The target was a DUF3806 domain-containing protein from Chryseobacterium, possibly a single domain of it. Its site was largely helical, mixing many acidic side chains with aromatic patches and a short loop of glycine and serine.

Target sequence: MKEKINKLEADFNESLKAALHNIDPEKIDEILDNRDSSTFSDAWMKAYHVIEEKVTDDETEDTITQIRKEIFVSIFKLTGSSELSSYISDDFGLISSYYIHDIENSWVSNLLFTDLNHQIPQGELLKTDKTIKELVVSK

The starting binder was an antibody Fv: VH: QVQLVQSGAEVKKPGASVKVSCKAFGYNFKGSDMHWVRQAPGQGLEWVGWIRPSEIWKNYAQKFQGRVTMTRDTSISTAYMELSRLRSDDTAVYYCARKQLQQRHLEIWGQGTMVTVSS VL: DIQMTQSPSSVSASVGDRVTIACRASESFGRSLNWYQQRPGKAPQLLIYAASKLHSGVPSRFSGSGSGTDFTLTINSLQPEDFATYYCQQAFLFYETFGGGTKLEIK

Modelled complex:
């Protein structure tokens, strides 16, 4: 569990660095606007409501919390945007909760796939037939 | 019915501390950031800071660094703001406000807690 | 920190009037600007986010525009319930900043 989450963090960070390298501030505003759209926001919140009451043990919770903090700081250093940093850190939290609780969801699979393929999720996601579990272990 | 319910009014002397509570209802407390905003009588809104209840992460406005501490107790879905070394210009209504995940705004506000600092 | 300046600080208007409130930032930060309404003795309530997007349940007589440093809240055909104080707010970087407020009073 913990080893797989740490590996997922490494893959996530590598992909995000590629996606955000030398990013134009105007592009950051575009990403934020697209994530605020009802289509994206409603889908994200619908996925969140599935796992919002799931209970995670303290050790795993501490691990995820530390990783989300590290992701936030990394994105902030690359972009200067606390809003984008929060959104992407929250993506990791959502995906990790699905993985930890062994719950599958095709929209969350596409969210993770997009994150792992050098793109910031902001509208239509890259599509995959792979499960969250398959995406986490496939690397 | 998402709501935030704050502790009652406080009267303090200069040099004392105050701890305001904010209890969340109707949503997963760990899934949102809690902000604190104050308003002195007849004045505008002033942001104090925020805390992420599912994490130990906090950030305070520079003018409050060293005097404010934001904490939470996730077992009772309650956030706290403690302000120390009070002075008369800390007299204000103190609000808690939730920033829902994947939003850039303060959607739900508590009713406010009046803190009066007087000799 | 980004400083937010609202103008006017107060305005008197009649029911049915159109009112425009301005918010200016000391630095450009895109469109991450929100507008709040506060009635006397009440907590603030969100009206508009991301400069121009109406929050759920907000009447269409409210509109927002702008980007960069200059932002505007417009209220068309004022209603009795619109007499309140209005605040802009930016949420960029690690800090959030409110404007000084604009009090809208009945003439």

All structures and outcomes described here were predicted by a model, and none was measured in an experiment. Binder residues carry H: for the heavy chain or L: for the light chain, and target residues have no prefix. Numbering runs sequentially along each chain rather than following an antibody scheme. A script chose the swaps and applied each set to the best design so far, called the current lead.

## Design 1: H:Arg52

The swap H:p.Arg52His replaced a CDR-H2 arginine that formed a salt bridge with Asp90 but also lay near the positive charge of Arg68. Predicted affinity rose sharply over the starting Fv, and this design became the current lead. The histidine only grazed Thr65 and Arg68, but the binder shifted, and L:Phe92 gained packing against Gly80 and Ser81 and a backbone-to-backbone hydrogen bond with Ser82. Relief from charge repulsion, together with the new light-chain contacts, probably outweighed the lost salt bridge.

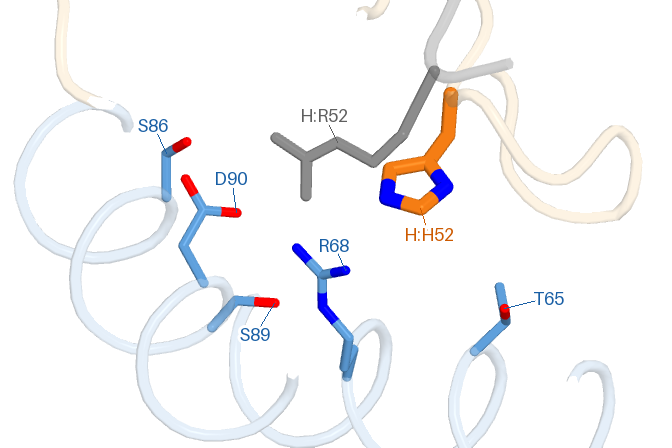
H:p.Arg52His is shown with the old side chain in gray, the new one in orange, and target residues, including Thr65, Arg68 and Asp90, in blue. Only one of the repeated predictions is pictured each time, with dashes for its possible hydrogen bonds; the text counts only contacts that most of the models share.

## Design 2: L:Ala91

In CDR-L3, L:p.Ala91Pro changed an alanine whose backbone hydrogen-bonded to Ser82. The design underperformed the current lead in silico by a wide margin and was dropped. Proline made no stable contact, and the losses spread: H:Leu101 left Met45, H:Arg104 lost its salt bridge with Glu83, and L:Phe92 left Gly80. Proline restricts the backbone and lacks an amide hydrogen, so it may have distorted the loop.

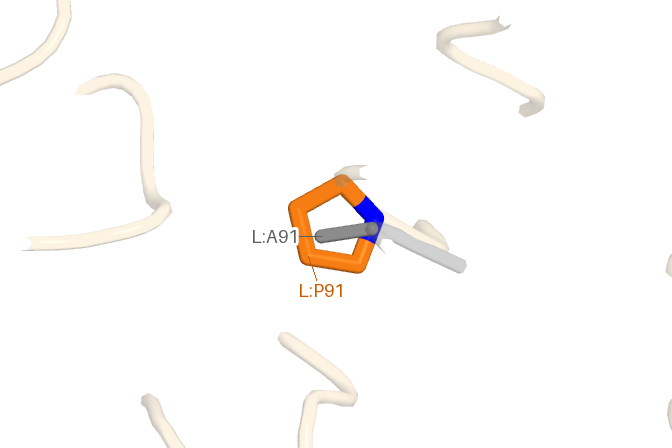
L:p.Ala91Pro is shown with the previous binder laid onto the new pose and no target residue near enough to draw.

## Design 3: L:Ala91

The same alanine, with its backbone bond to Ser82, was next changed by L:p.Ala91Thr. By the model, this design was more likely to bind, and it took over as the current lead. Threonine kept the backbone bond and added both packing and a hydrogen bond with Glu83. A small hydroxyl-bearing side chain suits a neighboring carboxylate, which likely explained the gain.

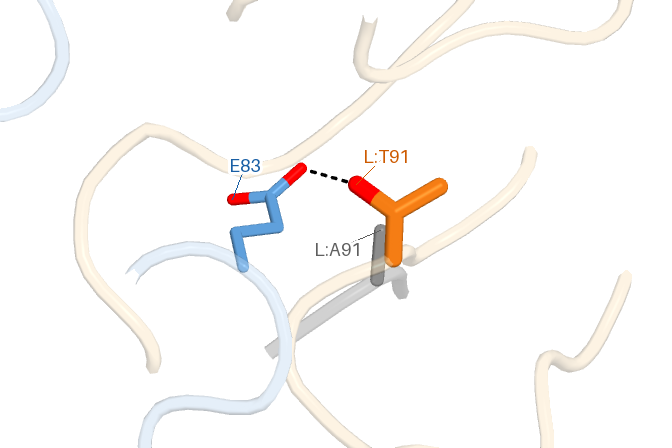
L:p.Ala91Thr is shown beside the target's Glu83.

## Design 4: L:Ser32

L:p.Ser32Leu removed a CDR-L1 serine that also hydrogen-bonded to Glu83. The swap was computed to be strongly unfavorable and was not kept. Leucine found no lasting partner, and L:Thr91 lost its own hydrogen bond to Glu83. The salt bridge from L:Lys53 to Asp33 and the packing of H:Ile56 on Thr65 disappeared too. A bulkier, nonpolar group probably could not fit into this polar network.

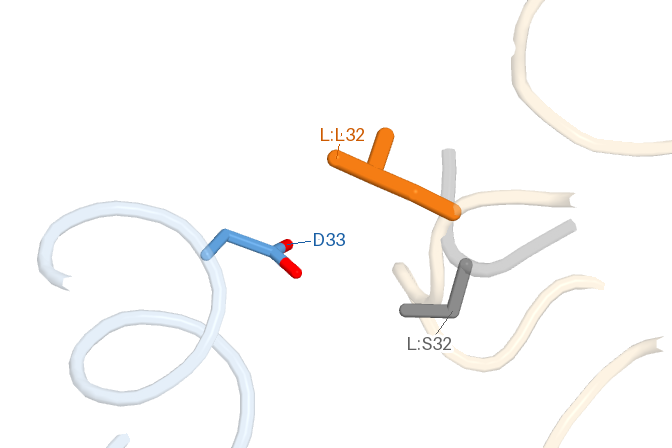
L:p.Ser32Leu is shown near Asp33, with the previous binder laid onto the new pose.

## Design 5: H:Ile56 and L:Thr91

H:p.Ile56Gly/L:p.Thr91Pro altered a CDR-H2 isoleucine resting against Thr65 and the threonine that engaged Ser82 and Glu83. Predicted affinity fell steeply, leaving the current lead in place. Neither new residue held a contact and the pose moved, breaking the hydrogen bonds from H:Asn28 to the backbone of Glu52 and from the backbone of H:Gln102 to Tyr87. Design 2 made the proline a plausible cause, but the glycine's share could not be separated.

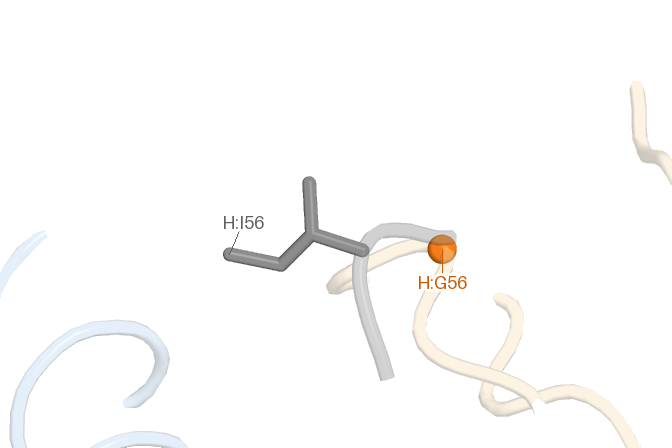
H:p.Ile56Gly is shown with the previous binder overlaid on the new pose and no target residue within drawing range.

## Design 6: H:Gln102

In CDR-H3, H:p.Gln102Phe replaced a glutamine that hydrogen-bonded to Arg35 and Asp90, packed against Trp44 and Tyr87, and bonded to Tyr87 through its backbone. The result was less likely to bind than the current lead, by the model, and was set aside. The ring lay against Phe40, Ser41, Trp44, Met45 and Tyr87 but made none of those hydrogen bonds. Broader packing apparently did not repay the polar losses.

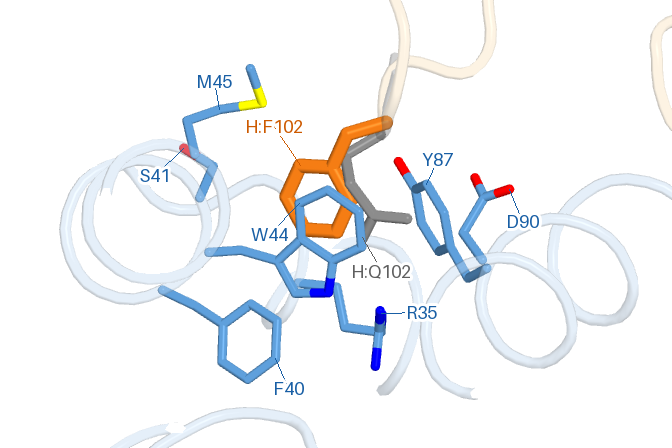
H:p.Gln102Phe is shown among Arg35, Phe40, Trp44, Met45, Tyr87 and Asp90.

## Design 7: L:Gly30

L:p.Gly30Lys put a long, positive side chain on a CDR-L1 glycine that only brushed Asp29. This design underperformed in silico, so the current lead stood. The lysine reached Pro25, and H:Asn28 gained packing on Glu52. These contacts did not explain the decline, although the loop may have relied on glycine's backbone freedom.

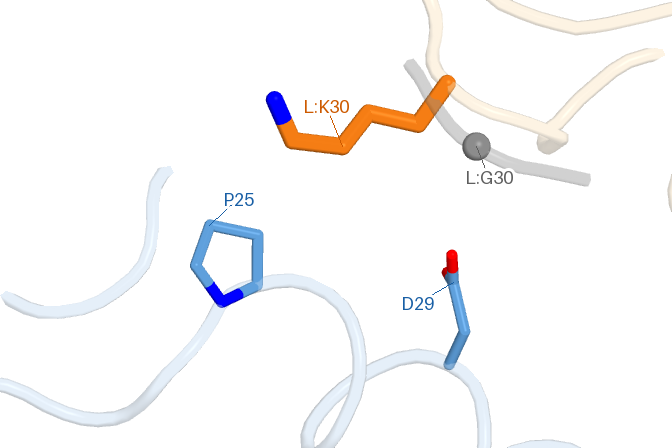
L:p.Gly30Lys is shown with Pro25 and Asp29.

## Design 8: H:Gln102

H:p.Gln102Leu exchanged the glutamine that linked Arg35 and Asp90 for a nonpolar residue of similar size. Predicted affinity fell, and the swap was discarded. Leucine kept the backbone bond to Tyr87 and packed against Ser41, Trp44, Met45 and Tyr87. Because that bond survived, the missing side-chain hydrogen bonds became the likeliest cost shared by leucine and phenylalanine.

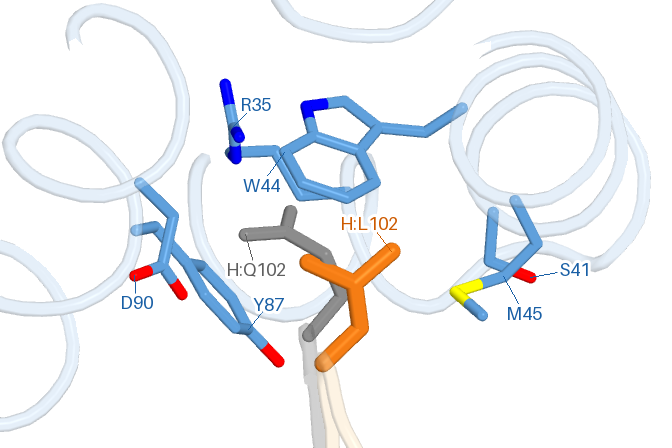
H:p.Gln102Leu is shown with Arg35, Ser41, Trp44, Met45, Tyr87 and Asp90.

## Design 9: H:Asn28 and L:Phe94

H:p.Asn28Ser/L:p.Phe94Leu changed a CDR-H1 asparagine that hydrogen-bonded to the backbone and side chain of Glu52, and a CDR-L3 phenylalanine lying against Phe72 and Ser82. The pair was computed to be unfavorable and was not carried forward. Serine bonded to Tyr48 and Glu52 and packed on the latter, but lacked the bond to its backbone. Leucine retained both of the ring's partners. Elsewhere, L:Lys53 gained contacts with Asp33, while L:Thr91 stopped packing on Glu83. Either smaller side chain might have loosened the fit, and neither was tested alone.

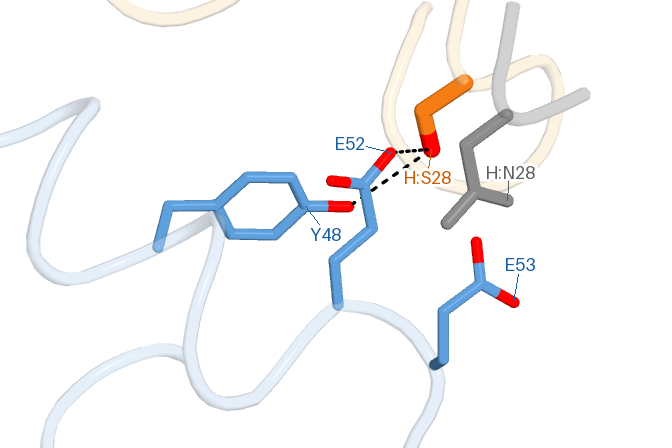
H:p.Asn28Ser is shown with Tyr48, Glu52 and Glu53.

## Design 10: H:Gln102

With H:p.Gln102Arg, a positive charge replaced the neutral amide bonded to Arg35 and Asp90. The design underperformed the current lead in silico, and glutamine stayed. Arginine packed against Trp44 and Met45 but sat close to the like charge of Arg35 and formed no salt bridge with Asp90. Repulsion may have contributed, though all three replacements shared the loss of glutamine's side-chain hydrogen bonds. An amide can both accept from arginine and donate to aspartate, which seemed to suit this pocket.

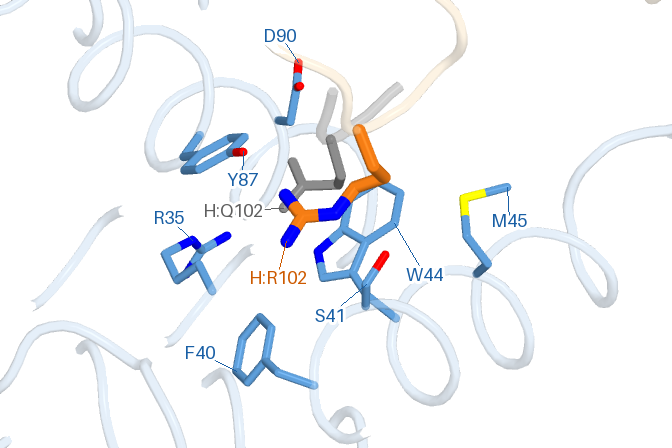
H:p.Gln102Arg is shown among Arg35, Trp44, Met45, Tyr87 and Asp90.

## Design 11: L:Phe94

L:p.Phe94Ile traded the ring touching Phe72 and Ser82 for a branched aliphatic group. Predicted affinity was essentially unchanged, and the current lead was retained. Isoleucine settled against Phe72 and Phe76, suggesting that hydrophobic contact here did not require an aromatic ring.

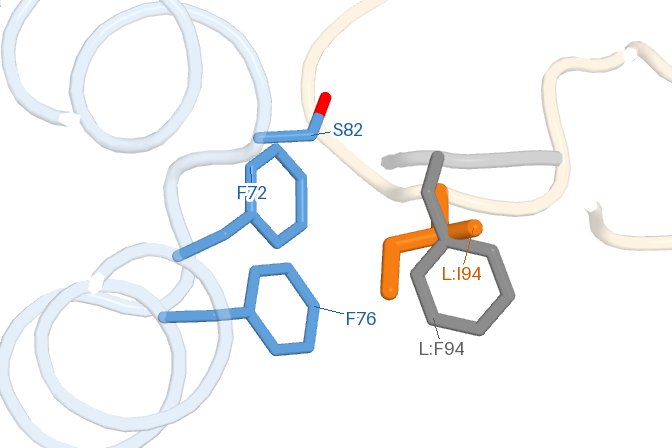
L:p.Phe94Ile is shown with Phe72, Phe76 and Ser82.

## Design 12: H:Glu55 and L:Leu93

H:p.Glu55Asp/L:p.Leu93Asp introduced two aspartates. The CDR-H2 glutamate had paired with Arg68 in the starting Fv but by now had no stable contact, while the CDR-L3 leucine packed on Phe76 and bonded to Ser82 through its backbone. This design outperformed the current lead in silico and replaced it. H:Asp55 still had no regular partner, and L:Asp93 kept only the backbone bond. Elsewhere, H:Asn28 gained packing on Glu52, as did H:Leu101 on Asp90. The local contacts did not account for the gain, which may have been indirect and could not be assigned to either swap.

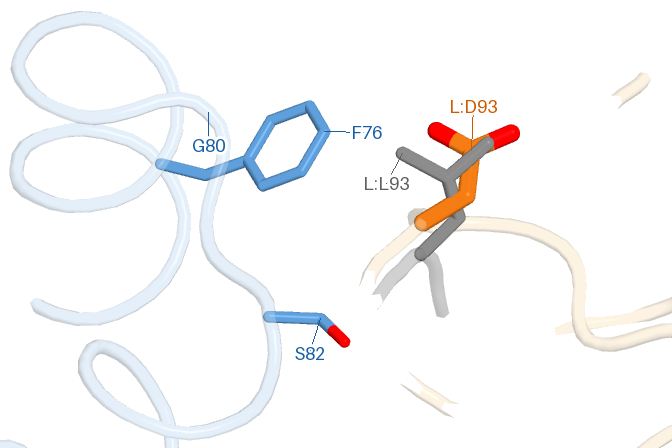
L:p.Leu93Asp is shown with Phe76, Gly80 and Ser82.

## Design 13: L:Lys53 and L:Phe92

L:p.Lys53Ser/L:p.Phe92Tyr changed a CDR-L2 lysine salt-bridged to Asp33 and Asp36, and the CDR-L3 phenylalanine that covered Gly80 and Ser81 and bonded to Ser82 through its backbone. By the model, binding became far less likely, and both swaps were dropped. Serine held no contact, while tyrosine only skimmed the stretch from Thr79 to Ser82. Lost charge pairing, a looser hold on that loop, or both could have been responsible.

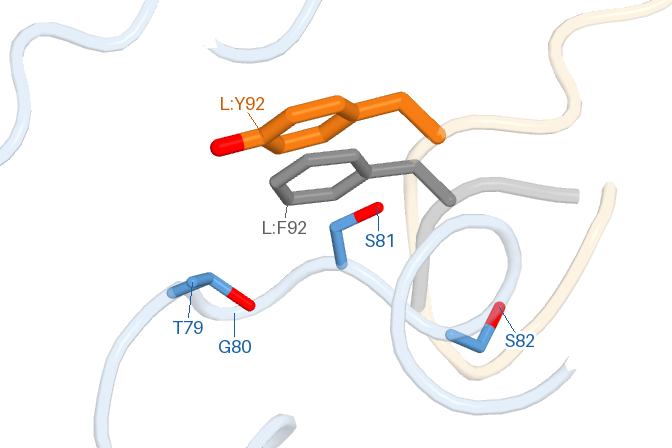
L:p.Phe92Tyr is shown beside Thr79, Gly80, Ser81 and Ser82.

## Design 14: H:Gly31

In CDR-H1, H:p.Gly31Ala added a methyl group to a glycine in marginal contact with Tyr48. The swap was computed to be about neutral and was not adopted. Alanine packed against Tyr48, but H:Asn28 lost its packing on Glu52 and its hydrogen bond to Glu53, so the effects may have canceled.

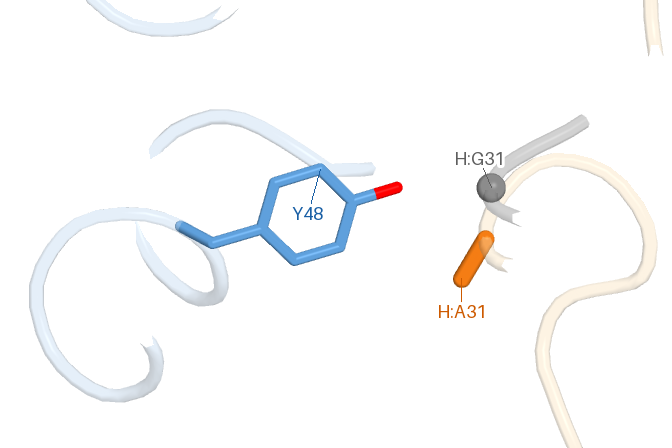
H:p.Gly31Ala is shown next to Tyr48.

## The final lead and its interface

Design 12 was the best overall and far outperformed the starting Fv in silico, with a confidently predicted interface. It carried H:p.Arg52His/H:p.Glu55Asp/L:p.Ala91Thr/L:p.Leu93Asp.

Final sequence: VH: QVQLVQSGAEVKKPGASVKVSCKAFGYNFKGSDMHWVRQAPGQGLEWVGWIHPSDIWKNYAQKFQGRVTMTRDTSISTAYMELSRLRSDDTAVYYCARKQLQQRHLEIWGQGTMVTVSS VL: DIQMTQSPSSVSASVGDRVTIACRASESFGRSLNWYQQRPGKAPQLLIYAASKLHSGVPSRFSGSGSGTDFTLTINSLQPEDFATYYCQQTFDFYETFGGGTKLEIK

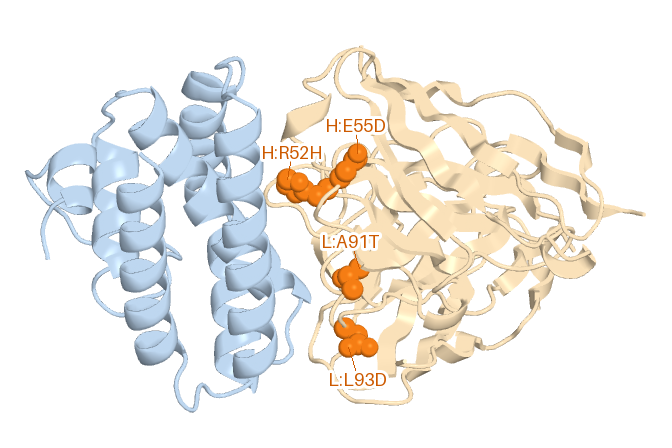
The final complex is shown with the target in pale blue, the binder in pale orange, and side chains that differ from the start as orange spheres.

The predictions favored a binder that met the target's acidic patch with positive charges and small hydrogen-bond donors. H:Arg104, L:Arg31 and L:Lys53 all paired with Asp33, with H:Arg104 and L:Lys53 also reaching Asp36, although none was swapped alone. Glu83 was held by H:Arg104 and by the small polar side chains of L:Ser32 and L:Thr91. Next to it, the CDR-L3 backbone from L:Thr91 to L:Asp93 bonded to Ser82, while L:Phe92 covered Gly80 and Ser81.

Where the target presented its own arginines, the model preferred polar residues without a fixed positive charge: H:His52, which hydrogen-bonded to Arg68 in the final complex, and H:Gln102 between Arg35 and Asp90. Hydrophobic packing came from H:Leu101 on Trp44 and Tyr48, H:Ile56 and H:Trp57 along the helix around Thr65, and L:Phe94 on Phe72 and Phe76, where isoleucine served about equally well.

The predictions argued most strongly against proline in place of L:Thr91, leucine in place of L:Ser32, arginine in place of H:His52, and the joint loss of L:Lys53 and L:Phe92. They also favored keeping L:Gly30 over lysine, and keeping the hydrogen bonds of H:Gln102 over extra packing or charge.